Engineer: The site on this bacterial CHC2-type zinc finger domain mixes exposed hydrophobic side chains, glycine-rich loops and charges of both signs. How can an antibody Fv cover the greasy parts while satisfying the polar ones?

The target is: MARIPDDELTRLKTDISLVRLVEGSGVVLNKHAKDYLGRCPFHDDRTPSLVISPESNLWHCLGACGTGGSVIDWVMKIQGG

The starting Fv is: VH: QVQLVQSGAEVKKPGSSVKVSCKASGGSDSHNIISWVRQAPGQGLEWMGGIHIRYDITNYAQKFQGRVTITADESTSTAYMELSSLRSEDTAVYYCARLNMEHNAFAFWGQGTLVTVSS VL: DIQMTQSPSSLSASVGDRVTITCRASQSIIYGLNWYQQKPGKAPKLLIYAASSLQSGVPSRFSGSGSGTDFTLTISSLQPEDFATYYCQQKYDAPYTFGQGTKVEIK

Modelled complex:
């Protein structure tokens, strides 16, 4: 994967809506308080374990894959498994 | 600034249970994801499980499934770890740690709670 | 489970030395490789996240590198406060696993 300059990386993390990106990946999100919860696409998730924070534009799966991060990490996880 | 304060040291007999608390304070509280990590004397670090305090979503390492229960009280920003059927090999320092979601790393740690299991 | 194997288990070094610690994962890690420092009687302290990113407040003599299965923590010029045990951790797949640790001692 090509290296992304630090200033462009920061722009991607702030300018791309994670909620929209995750929904565009086919994940159904439901709002809970300030956040969104959904089924994590990275493991066989029978109960919602994926938490999306629109305020911080970050995600975390509290299920079997157990990882998270920014929009960049979402793309990396989708692409590399 | 985030601080994690744990309950005090405990001495327990085999077969009993222990419950350790971890109170998170300071900083932004929107994403309190707390993990429990233990360290037996002279040994390395072992992740036991974690919880999202607000949404009460838990995950446990399979090694501890059935003996560990992690709970939370959002109103006090406190997580609890209870370990049952204690054995001498459960003697360890038990740490809580808070996830930095952006870095996907444990950036904040409690001071540790020594649990000694002796007959 | 992804096993993390550190090498060496311990080393002796002098102030000013360049120290290199390696960490090998039992399967490829796309991201989520972290390094921690722990001093006796203290909680671990995050040094490096995402394999090579320096945590805020950590001196620039610490650096991380690597990808896939092979990762390295380097201390460019060892200082007296750097004598500690170092742990790698994968946080790519649960359960999150740590290496067995590398103790850095005064020669």
């Amino acid at each position: 994967m090509a290296r992304i300059p630090d200033d462009e990386l920061t722009r991607l993390k702030t300018d791309i809506s994670l909620v929209r990106l995750v929904e565009g990946s086919g994940v159904v999100l439901n709002k809970h308080a300030k956040d969104y919860l959904g089924r994590c696409p990275f493991h066989d998730d029978r109960t919602p374990s994926l938490v999306i924070s629109p305020e911080s534009n970050l995600w975390h799966c509290l299920g079997a894959c157990g990882t998270g991060g920014s929009v960049i990490d979402w793309v990396m996880k989708i692409q590399g498994g | 600034q985030v601080q994690l304060v744990q309950s005090g040291a405990e001495v327990k007999k085999p077969g009993s249970s222990v419950k350790v608390s971890c109170k998170a304070s300071g900083g932004s509280d929107s994403h309190n994801i707390i993990s429990w990590v233990r360290q037996a004397p002279g040994q390395g670090l072992e992740w036991m499980g974690g919880i999202h305090i607000r949404y009460d979503i838990t995950n446990y390492a399979q090694k501890f499934q059935g003996r560990v229960t992690i709970t939370a009280d959002e109103s006090t920003s406190t997580a609890y770890m209870e370990l049952s059927s204690l054995r001498s090999e459960d003697t360890a320092v038990y740490y809580c740690a808070r996830l930095n979601m952006e870095h996907n790393a444990f950036a904040f740690w409690g001071q540790g709670t020594l649990v000694t299991v002796s007959s | 489970d992804i096993q993390m194997t550190q090498s060496p288990s311990s080393l002796s070094a002098s102030v000013g030395d360049r120290v290199t610690i390696t960490c090998r994962a039992s399967q490829s890690i796309i991201y989520g490789l972290n390094w921690y420092q722990q001093k006796p009687g203290k909680a671990p302290k995050l040094l490096i996240y995402a394999a090579s990113s320096l945590q805020s407040g950590v001196p620039s003599r610490f650096s991380g590198s690597g990808s896939g299965t092979d990762f390295t923590l380097t201390i460019s010029s060892l200082q007296p406060e750097d004598f500690a045990t170092y742990y790698c951790q994968q946080k790519y797949d649960a359960p999150y696993t740590f290496g067995q640790g590398t103790k850095v001692e005064i020669k």

Analyst: Every structure and outcome here is computed, and no affinity is measured. Numbering is sequential along each chain, not an antibody scheme. Residues without a heavy-chain or light-chain label belong to the target.

Engineer: Heavy-chain I57 contacts S49 and L62. Light-chain Y92 hydrogen-bonds to K77 and the G81 backbone, and light-chain D93 grazes A64 and C65. Assume heavy-chain I57R with light-chain Y92F and D93L. Is binding predicted to drop?

Analyst: Yes, sharply, so the parent sequence stays. The variant has no reliable placement. Putting charge beside L62 or removing the tyrosine hydroxyl could be responsible.

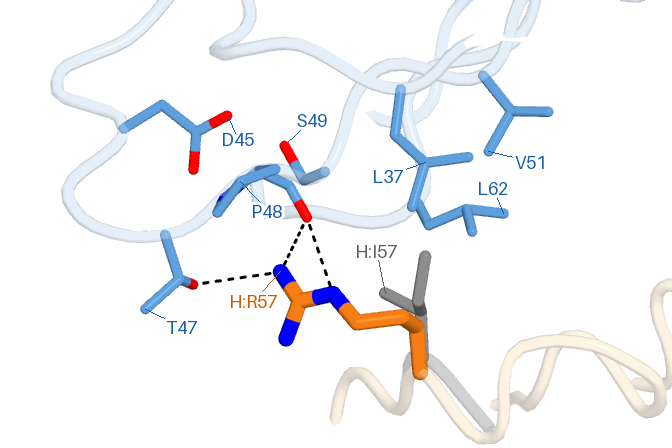
Heavy-chain I57R near S49 and L62, with the old side chain gray, the new one orange and target residues blue. The close-ups each come from a single predicted structure, whose polar contacts are dashed; the discussion ignores those that don't recur across predictions.

Engineer: Heavy-chain I33 rests against H60 and L62. Assess whether I33T damages binding.

Analyst: It does; predicted binding suffers badly, and the docking becomes uncertain. Threonine is smaller and more polar, which suggests this patch needs hydrophobic cover.

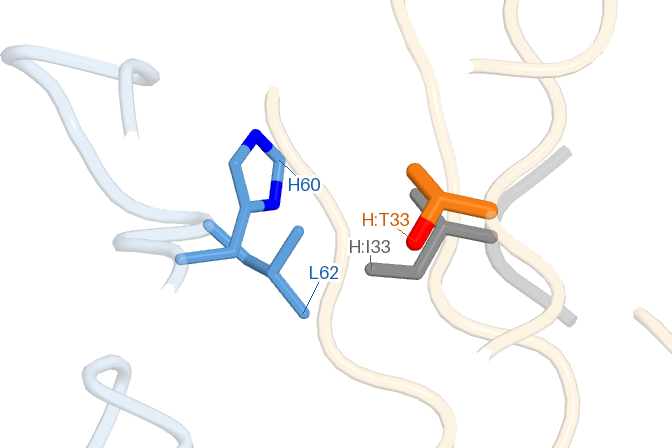
Heavy-chain I33T beside H60 and L62.

Engineer: Back on the parent, heavy-chain S30 brushes E55, and heavy-chain N104 hydrogen-bonds to T67 and touches G68. Do heavy-chain S30K, I33S and N104Y together raise, lower or preserve binding?

Analyst: They lower it greatly in the prediction, again leaving no trustworthy pose. Losing the isoleucine may be enough, given the previous round, so the other substitutions cannot be judged.

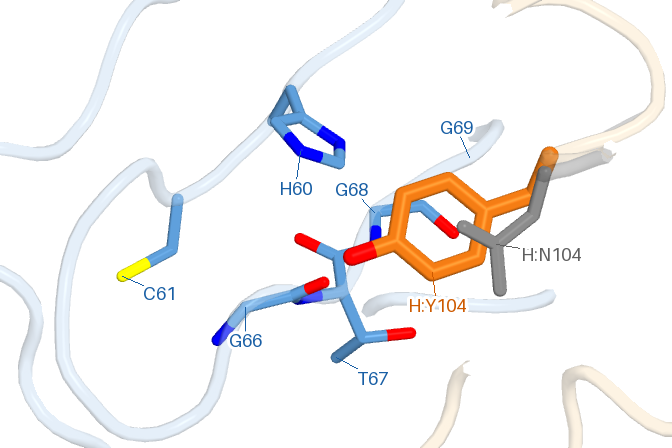
Heavy-chain N104Y, laid onto the earlier design's pose, near T67 and G68.

Engineer: Light-chain G32 has no lasting target contact. How does binding shift, if at all, with G32F?

Analyst: It is predicted to shift upward, making this the parent sequence. The ring lies against D73 and K77, probably filling space that glycine leaves empty. Light-chain Y31 gains a hydrogen bond to D73 while giving up packing against T67 and K77.

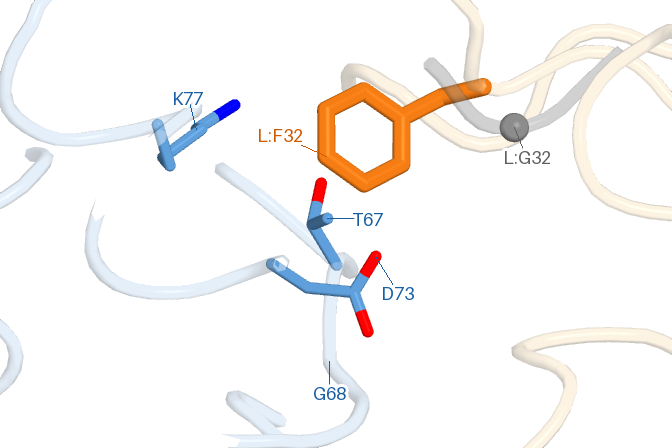
Light-chain G32F beside D73 and K77.

Engineer: Heavy-chain I57 now touches L62, and light-chain A94 sits against A64, bonded backbone to backbone. Assume heavy-chain I57L and light-chain A94V. Is a drop predicted?

Analyst: No, a rise, and both carry forward. Leucine reaches S49 as well as L62, while valine keeps the same A64 contacts. Better hydrophobic fit is plausible, but neither earns the credit alone.

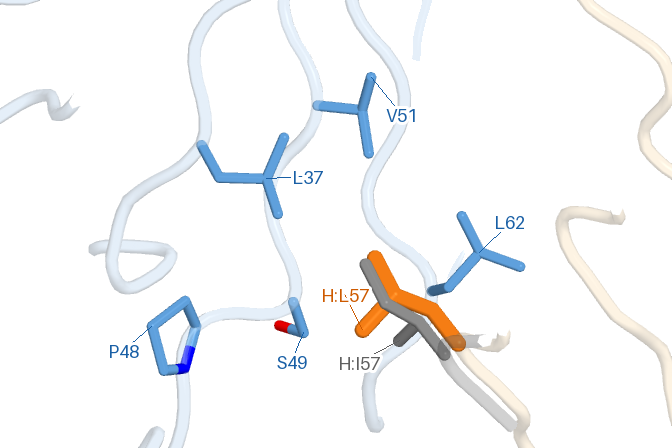
Heavy-chain I57L near S49 and L62.

Engineer: Heavy-chain R54 skims D35, heavy-chain N59 touches L62 and hydrogen-bonds to the G63 backbone, and light-chain V94 holds A64. Do heavy-chain R54L and N59H with light-chain V94E damage binding?

Analyst: They do; modelled binding suffers. Histidine contacts G63 and A64 without that hydrogen bond, the new leucine finds no steady partner, and heavy-chain L57 loses S49. Glutamate keeps the A64 contacts, so the heavy-chain changes may matter more.

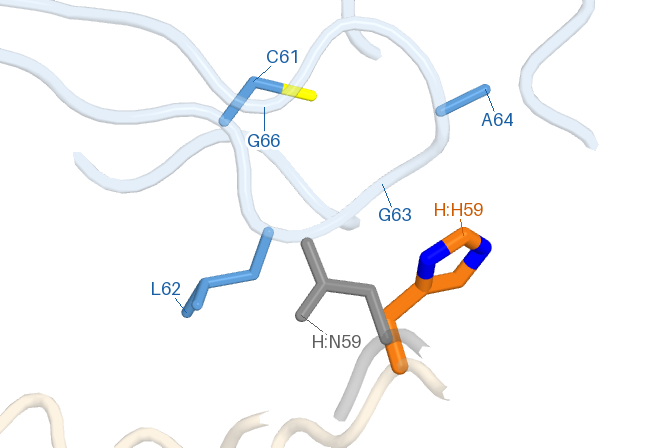
Heavy-chain N59H near L62, G63 and A64.

Engineer: Heavy-chain I51 grazes L62. Light-chain I30 and Y31 touch M76, and the tyrosine bonds to D73. Indicate what heavy-chain I51Y with light-chain I30V and Y31S does to binding.

Analyst: It lowers predicted binding. The new tyrosine and valine keep their predecessors' contacts, but serine loses hold of the target. It is probably too short to reach D73 and M76.

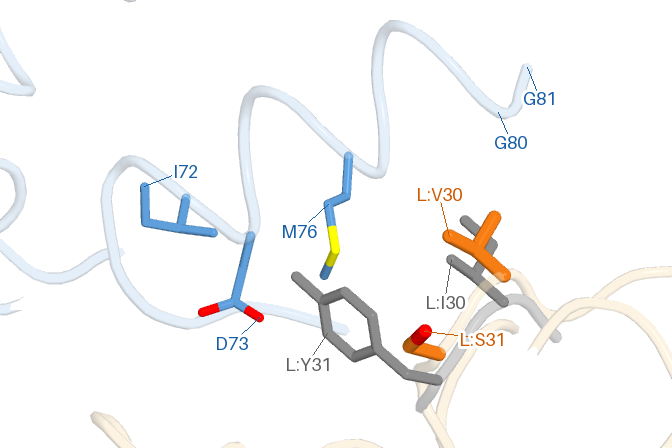
Light-chain I30V and Y31S near D73 and M76.

Engineer: Heavy-chain Y55 lies across H32, D35, L37 and V51, hydrogen-bonding to D35 and the H32 backbone. How does binding shift with Y55H?

Analyst: It barely shifts in the prediction, so the parent stays. Histidine keeps the packing and the D35 bond but drops the backbone bond, while heavy-chain R54 gains a salt bridge to D35. Another polar ring apparently serves.

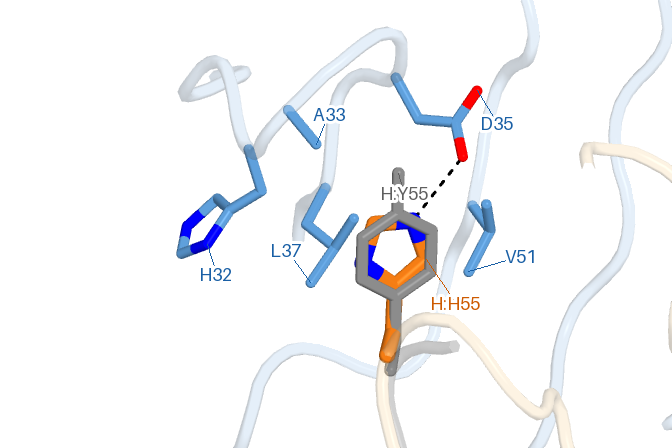
Heavy-chain Y55H among H32, D35, L37 and V51.

Engineer: Heavy-chain L57 covers S49 and L62, heavy-chain I51 skims L62, and light-chain V94 meets A64. Assume heavy-chain I51V and L57I with light-chain V94M. Is binding predicted to drop?

Analyst: Yes, it is. Isoleucine trades S49 for L37, valine still only grazes L62, and methionine adds G63. Heavy-chain N59 switches its backbone partner from G63 to L62. Side-chain shape may matter here, though no substitution is isolated.

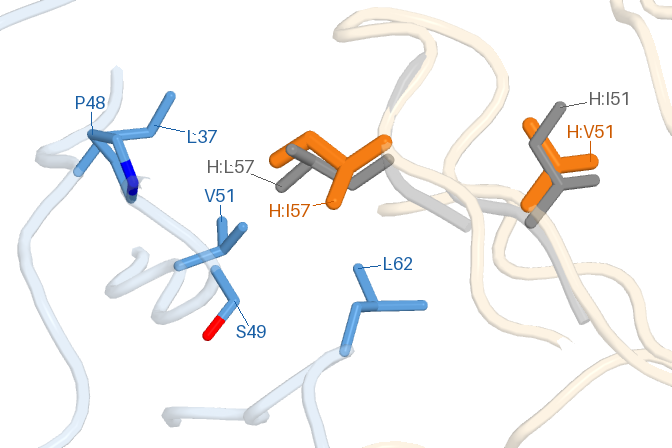
Heavy-chain L57I and I51V near L37, S49 and L62.

Engineer: Heavy-chain L99 contacts H60, and light-chain F32 contacts D73. Assess whether heavy-chain L99M with light-chain F32R damages binding.

Analyst: It does; computed binding suffers. Methionine retains H60. Arginine bonds to T67 but comes close to K77, and light-chain K91 loses its bond to the G66 backbone. Repulsion between positive charges is a likely contributor.

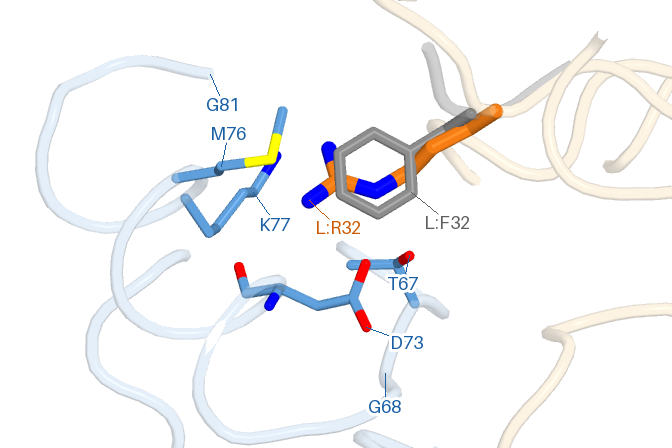
Light-chain F32R near T67, D73 and K77.

Engineer: Heavy-chain Y55 still spans H32, D35, L37 and V51, heavy-chain M101 touches L58 and W59, and light-chain D93 brushes A64 and C65. Do heavy-chain Y55W and M101F with light-chain D93M raise, lower or preserve binding?

Analyst: They roughly preserve it in the prediction and are not adopted. Tryptophan keeps the packing and D35 bond, phenylalanine adds H60, and methionine stays peripheral. The extra bulk seems tolerated without net benefit.

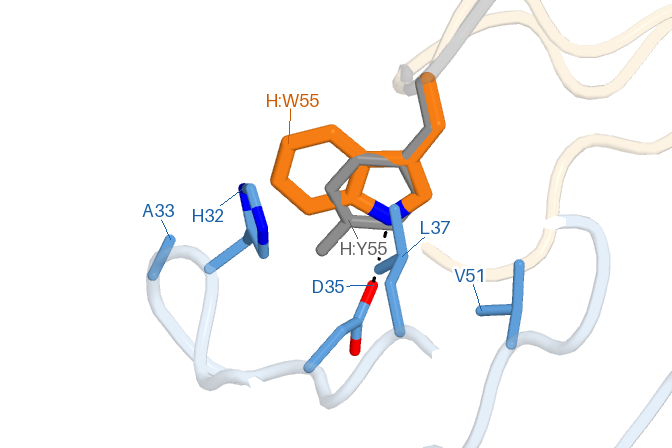
Heavy-chain Y55W among H32, D35, L37 and V51.

Engineer: Given that same tyrosine's bonds to H32 and D35, how does binding shift with heavy-chain Y55K?

Analyst: It is predicted to shift downward. Lysine forms a salt bridge with D35 and bonds to H32, but abandons L37 and V51. The charge pair apparently cannot replace a ring's hydrophobic cover.

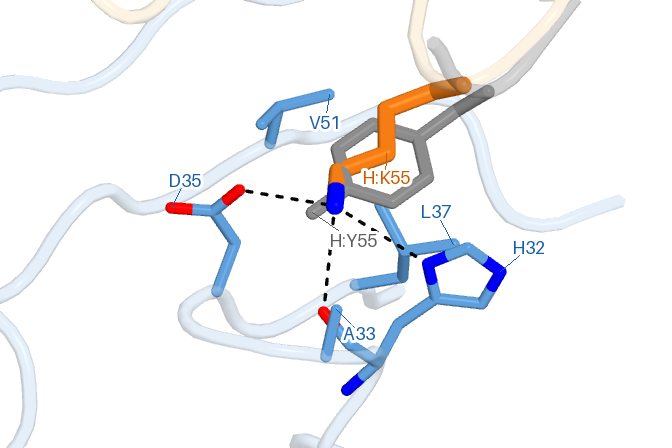
Heavy-chain Y55K near H32, D35, L37 and V51.

Engineer: Assume heavy-chain L57Y, replacing the leucine against S49 and L62. Is a drop predicted?

Analyst: Yes. Tyrosine keeps both and adds L37, P48 and V51, so the contacts do not explain the loss. Touching more need not mean fitting better.

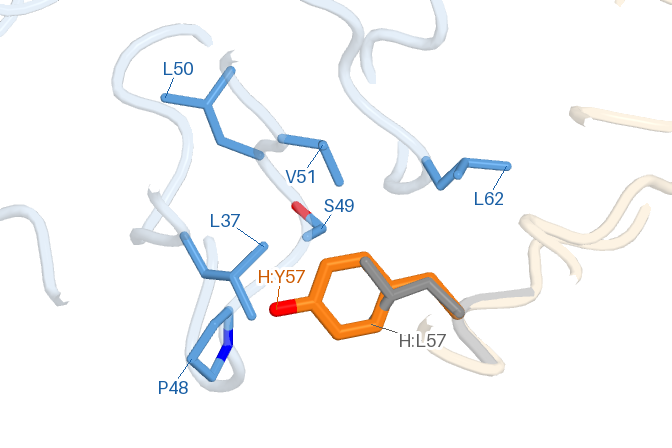
Heavy-chain L57Y among L37, P48, S49, V51 and L62.

Engineer: Heavy-chain N59 touches L62 and bonds to the G63 backbone, while heavy-chain L99 meets H60. Do N59L and L99Y damage binding?

Analyst: They do; predicted binding suffers severely. The new leucine touches L62 and G63 but cannot supply the hydrogen bond, while tyrosine gains one to H60. An unsatisfied backbone group or crowding could contribute, though the size of the loss is unexplained.

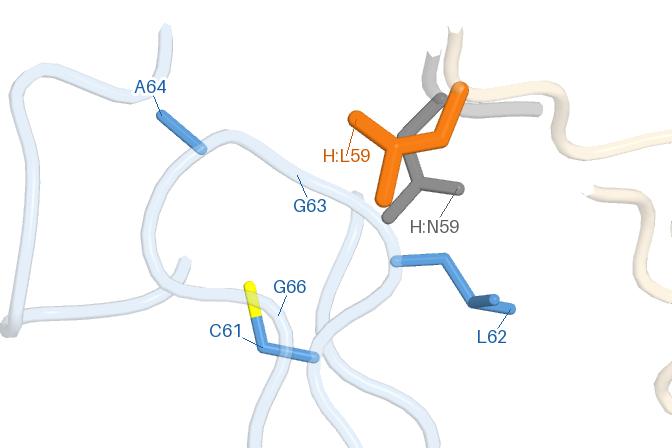
Heavy-chain N59L near L62 and G63.

Engineer: Heavy-chain S30 has no steady partner, heavy-chain E102 touches L58, and light-chain D93 grazes A64 and C65. Indicate what heavy-chain S30D and E102R with light-chain D93G do to binding.

Analyst: They raise predicted binding, and all enter the parent sequence. Aspartate forms a salt bridge with K34, despite sitting near E55. Arginine keeps L58 and bonds to the S56 backbone, while glycine stays marginal. The new polar pairings may help, but their shares are unknown.

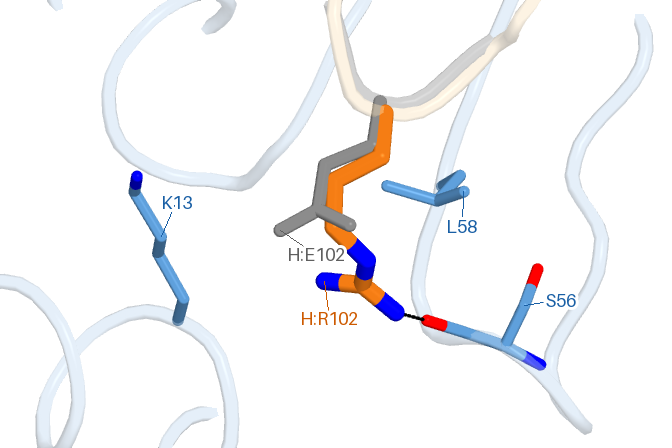
Heavy-chain E102R near S56 and L58.

Engineer: Light-chain Y92 now only skims C65, T67 and K77. How does binding shift with Y92D?

Analyst: It holds about level in the prediction, so tyrosine stays. Aspartate pairs with K77, and light-chain G93 gains a backbone bond to C65. The cost of stripping water from the charges may cancel these gains.

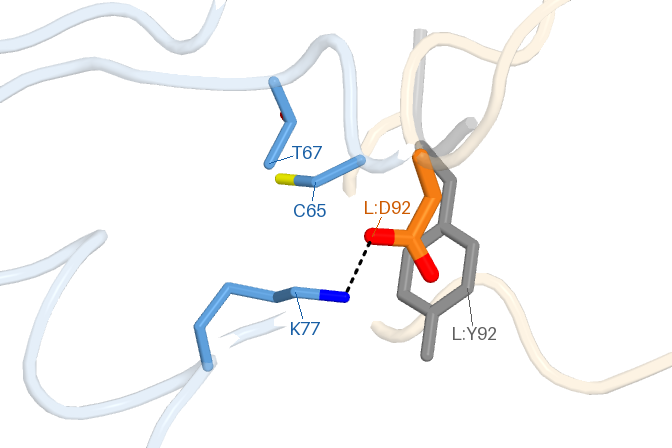
Light-chain Y92D near C65, T67 and K77.

Engineer: Heavy-chain Y55 bonds to H32 and D35 and touches L37, while light-chain F32 lies against D73 and K77. Assume heavy-chain Y55P and light-chain F32M. Is binding predicted to drop?

Analyst: Yes, and the parent stays. Proline touches L37 and V51 but loses the hydrogen bonds, and methionine exchanges D73 for T67. Losing either ring could be responsible.

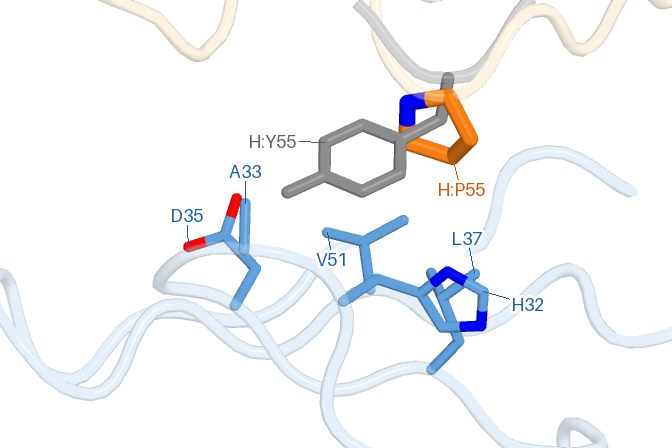
Heavy-chain Y55P near H32, D35, L37 and V51.

Engineer: Which design is best overall?

Analyst: The one carrying heavy-chain S30D, I57L and E102R with light-chain G32F, D93G and A94V. Its predicted binding is far better than the start's, with a confidently modelled interface.

Its sequence is: VH: QVQLVQSGAEVKKPGSSVKVSCKASGGSDDHNIISWVRQAPGQGLEWMGGIHIRYDLTNYAQKFQGRVTITADESTSTAYMELSSLRSEDTAVYYCARLNMRHNAFAFWGQGTLVTVSS VL: DIQMTQSPSSLSASVGDRVTITCRASQSIIYFLNWYQQKPGKAPKLLIYAASSLQSGVPSRFSGSGSGTDFTLTISSLQPEDFATYYCQQKYGVPYTFGQGTKVEIK

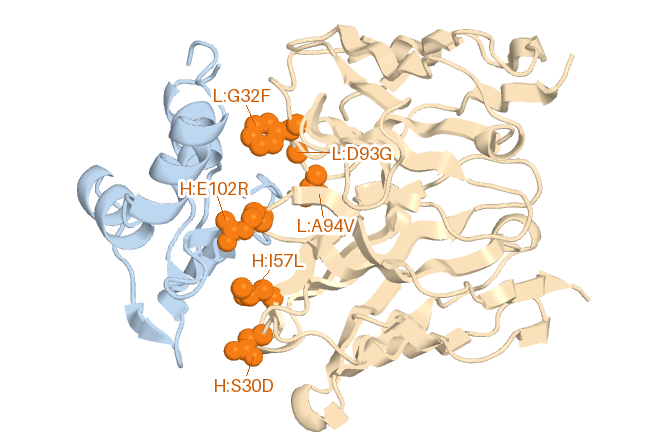
The whole final complex, with the target pale blue, the binder pale orange and side chains that differ from the start as orange spheres.

Engineer: What does this target want from a binder?

Analyst: The predictions favor aliphatic cover over H60 and L62, especially from heavy-chain I33, with heavy-chain L57 and L99 alongside. Heavy-chain position 55 suits an aromatic ring that covers L37 and hydrogen-bonds to D35. Against the helix, they favor light-chain F32 beside D73 and K77, and light-chain Y31 reaching D73 and M76.

The loop from G63 to T67 takes hydrogen bonds from heavy-chain N104 and light-chain K91, V94 and Y96. Heavy-chain N59 seems worth keeping, and heavy-chain D30 and R102 fit the rim, though that evidence comes from combined substitutions.

The predictions argue against small polar residues at heavy-chain 33, tyrosine at heavy-chain 57, trading the ring at heavy-chain 55 for a salt bridge, and probably positive charge beside K77.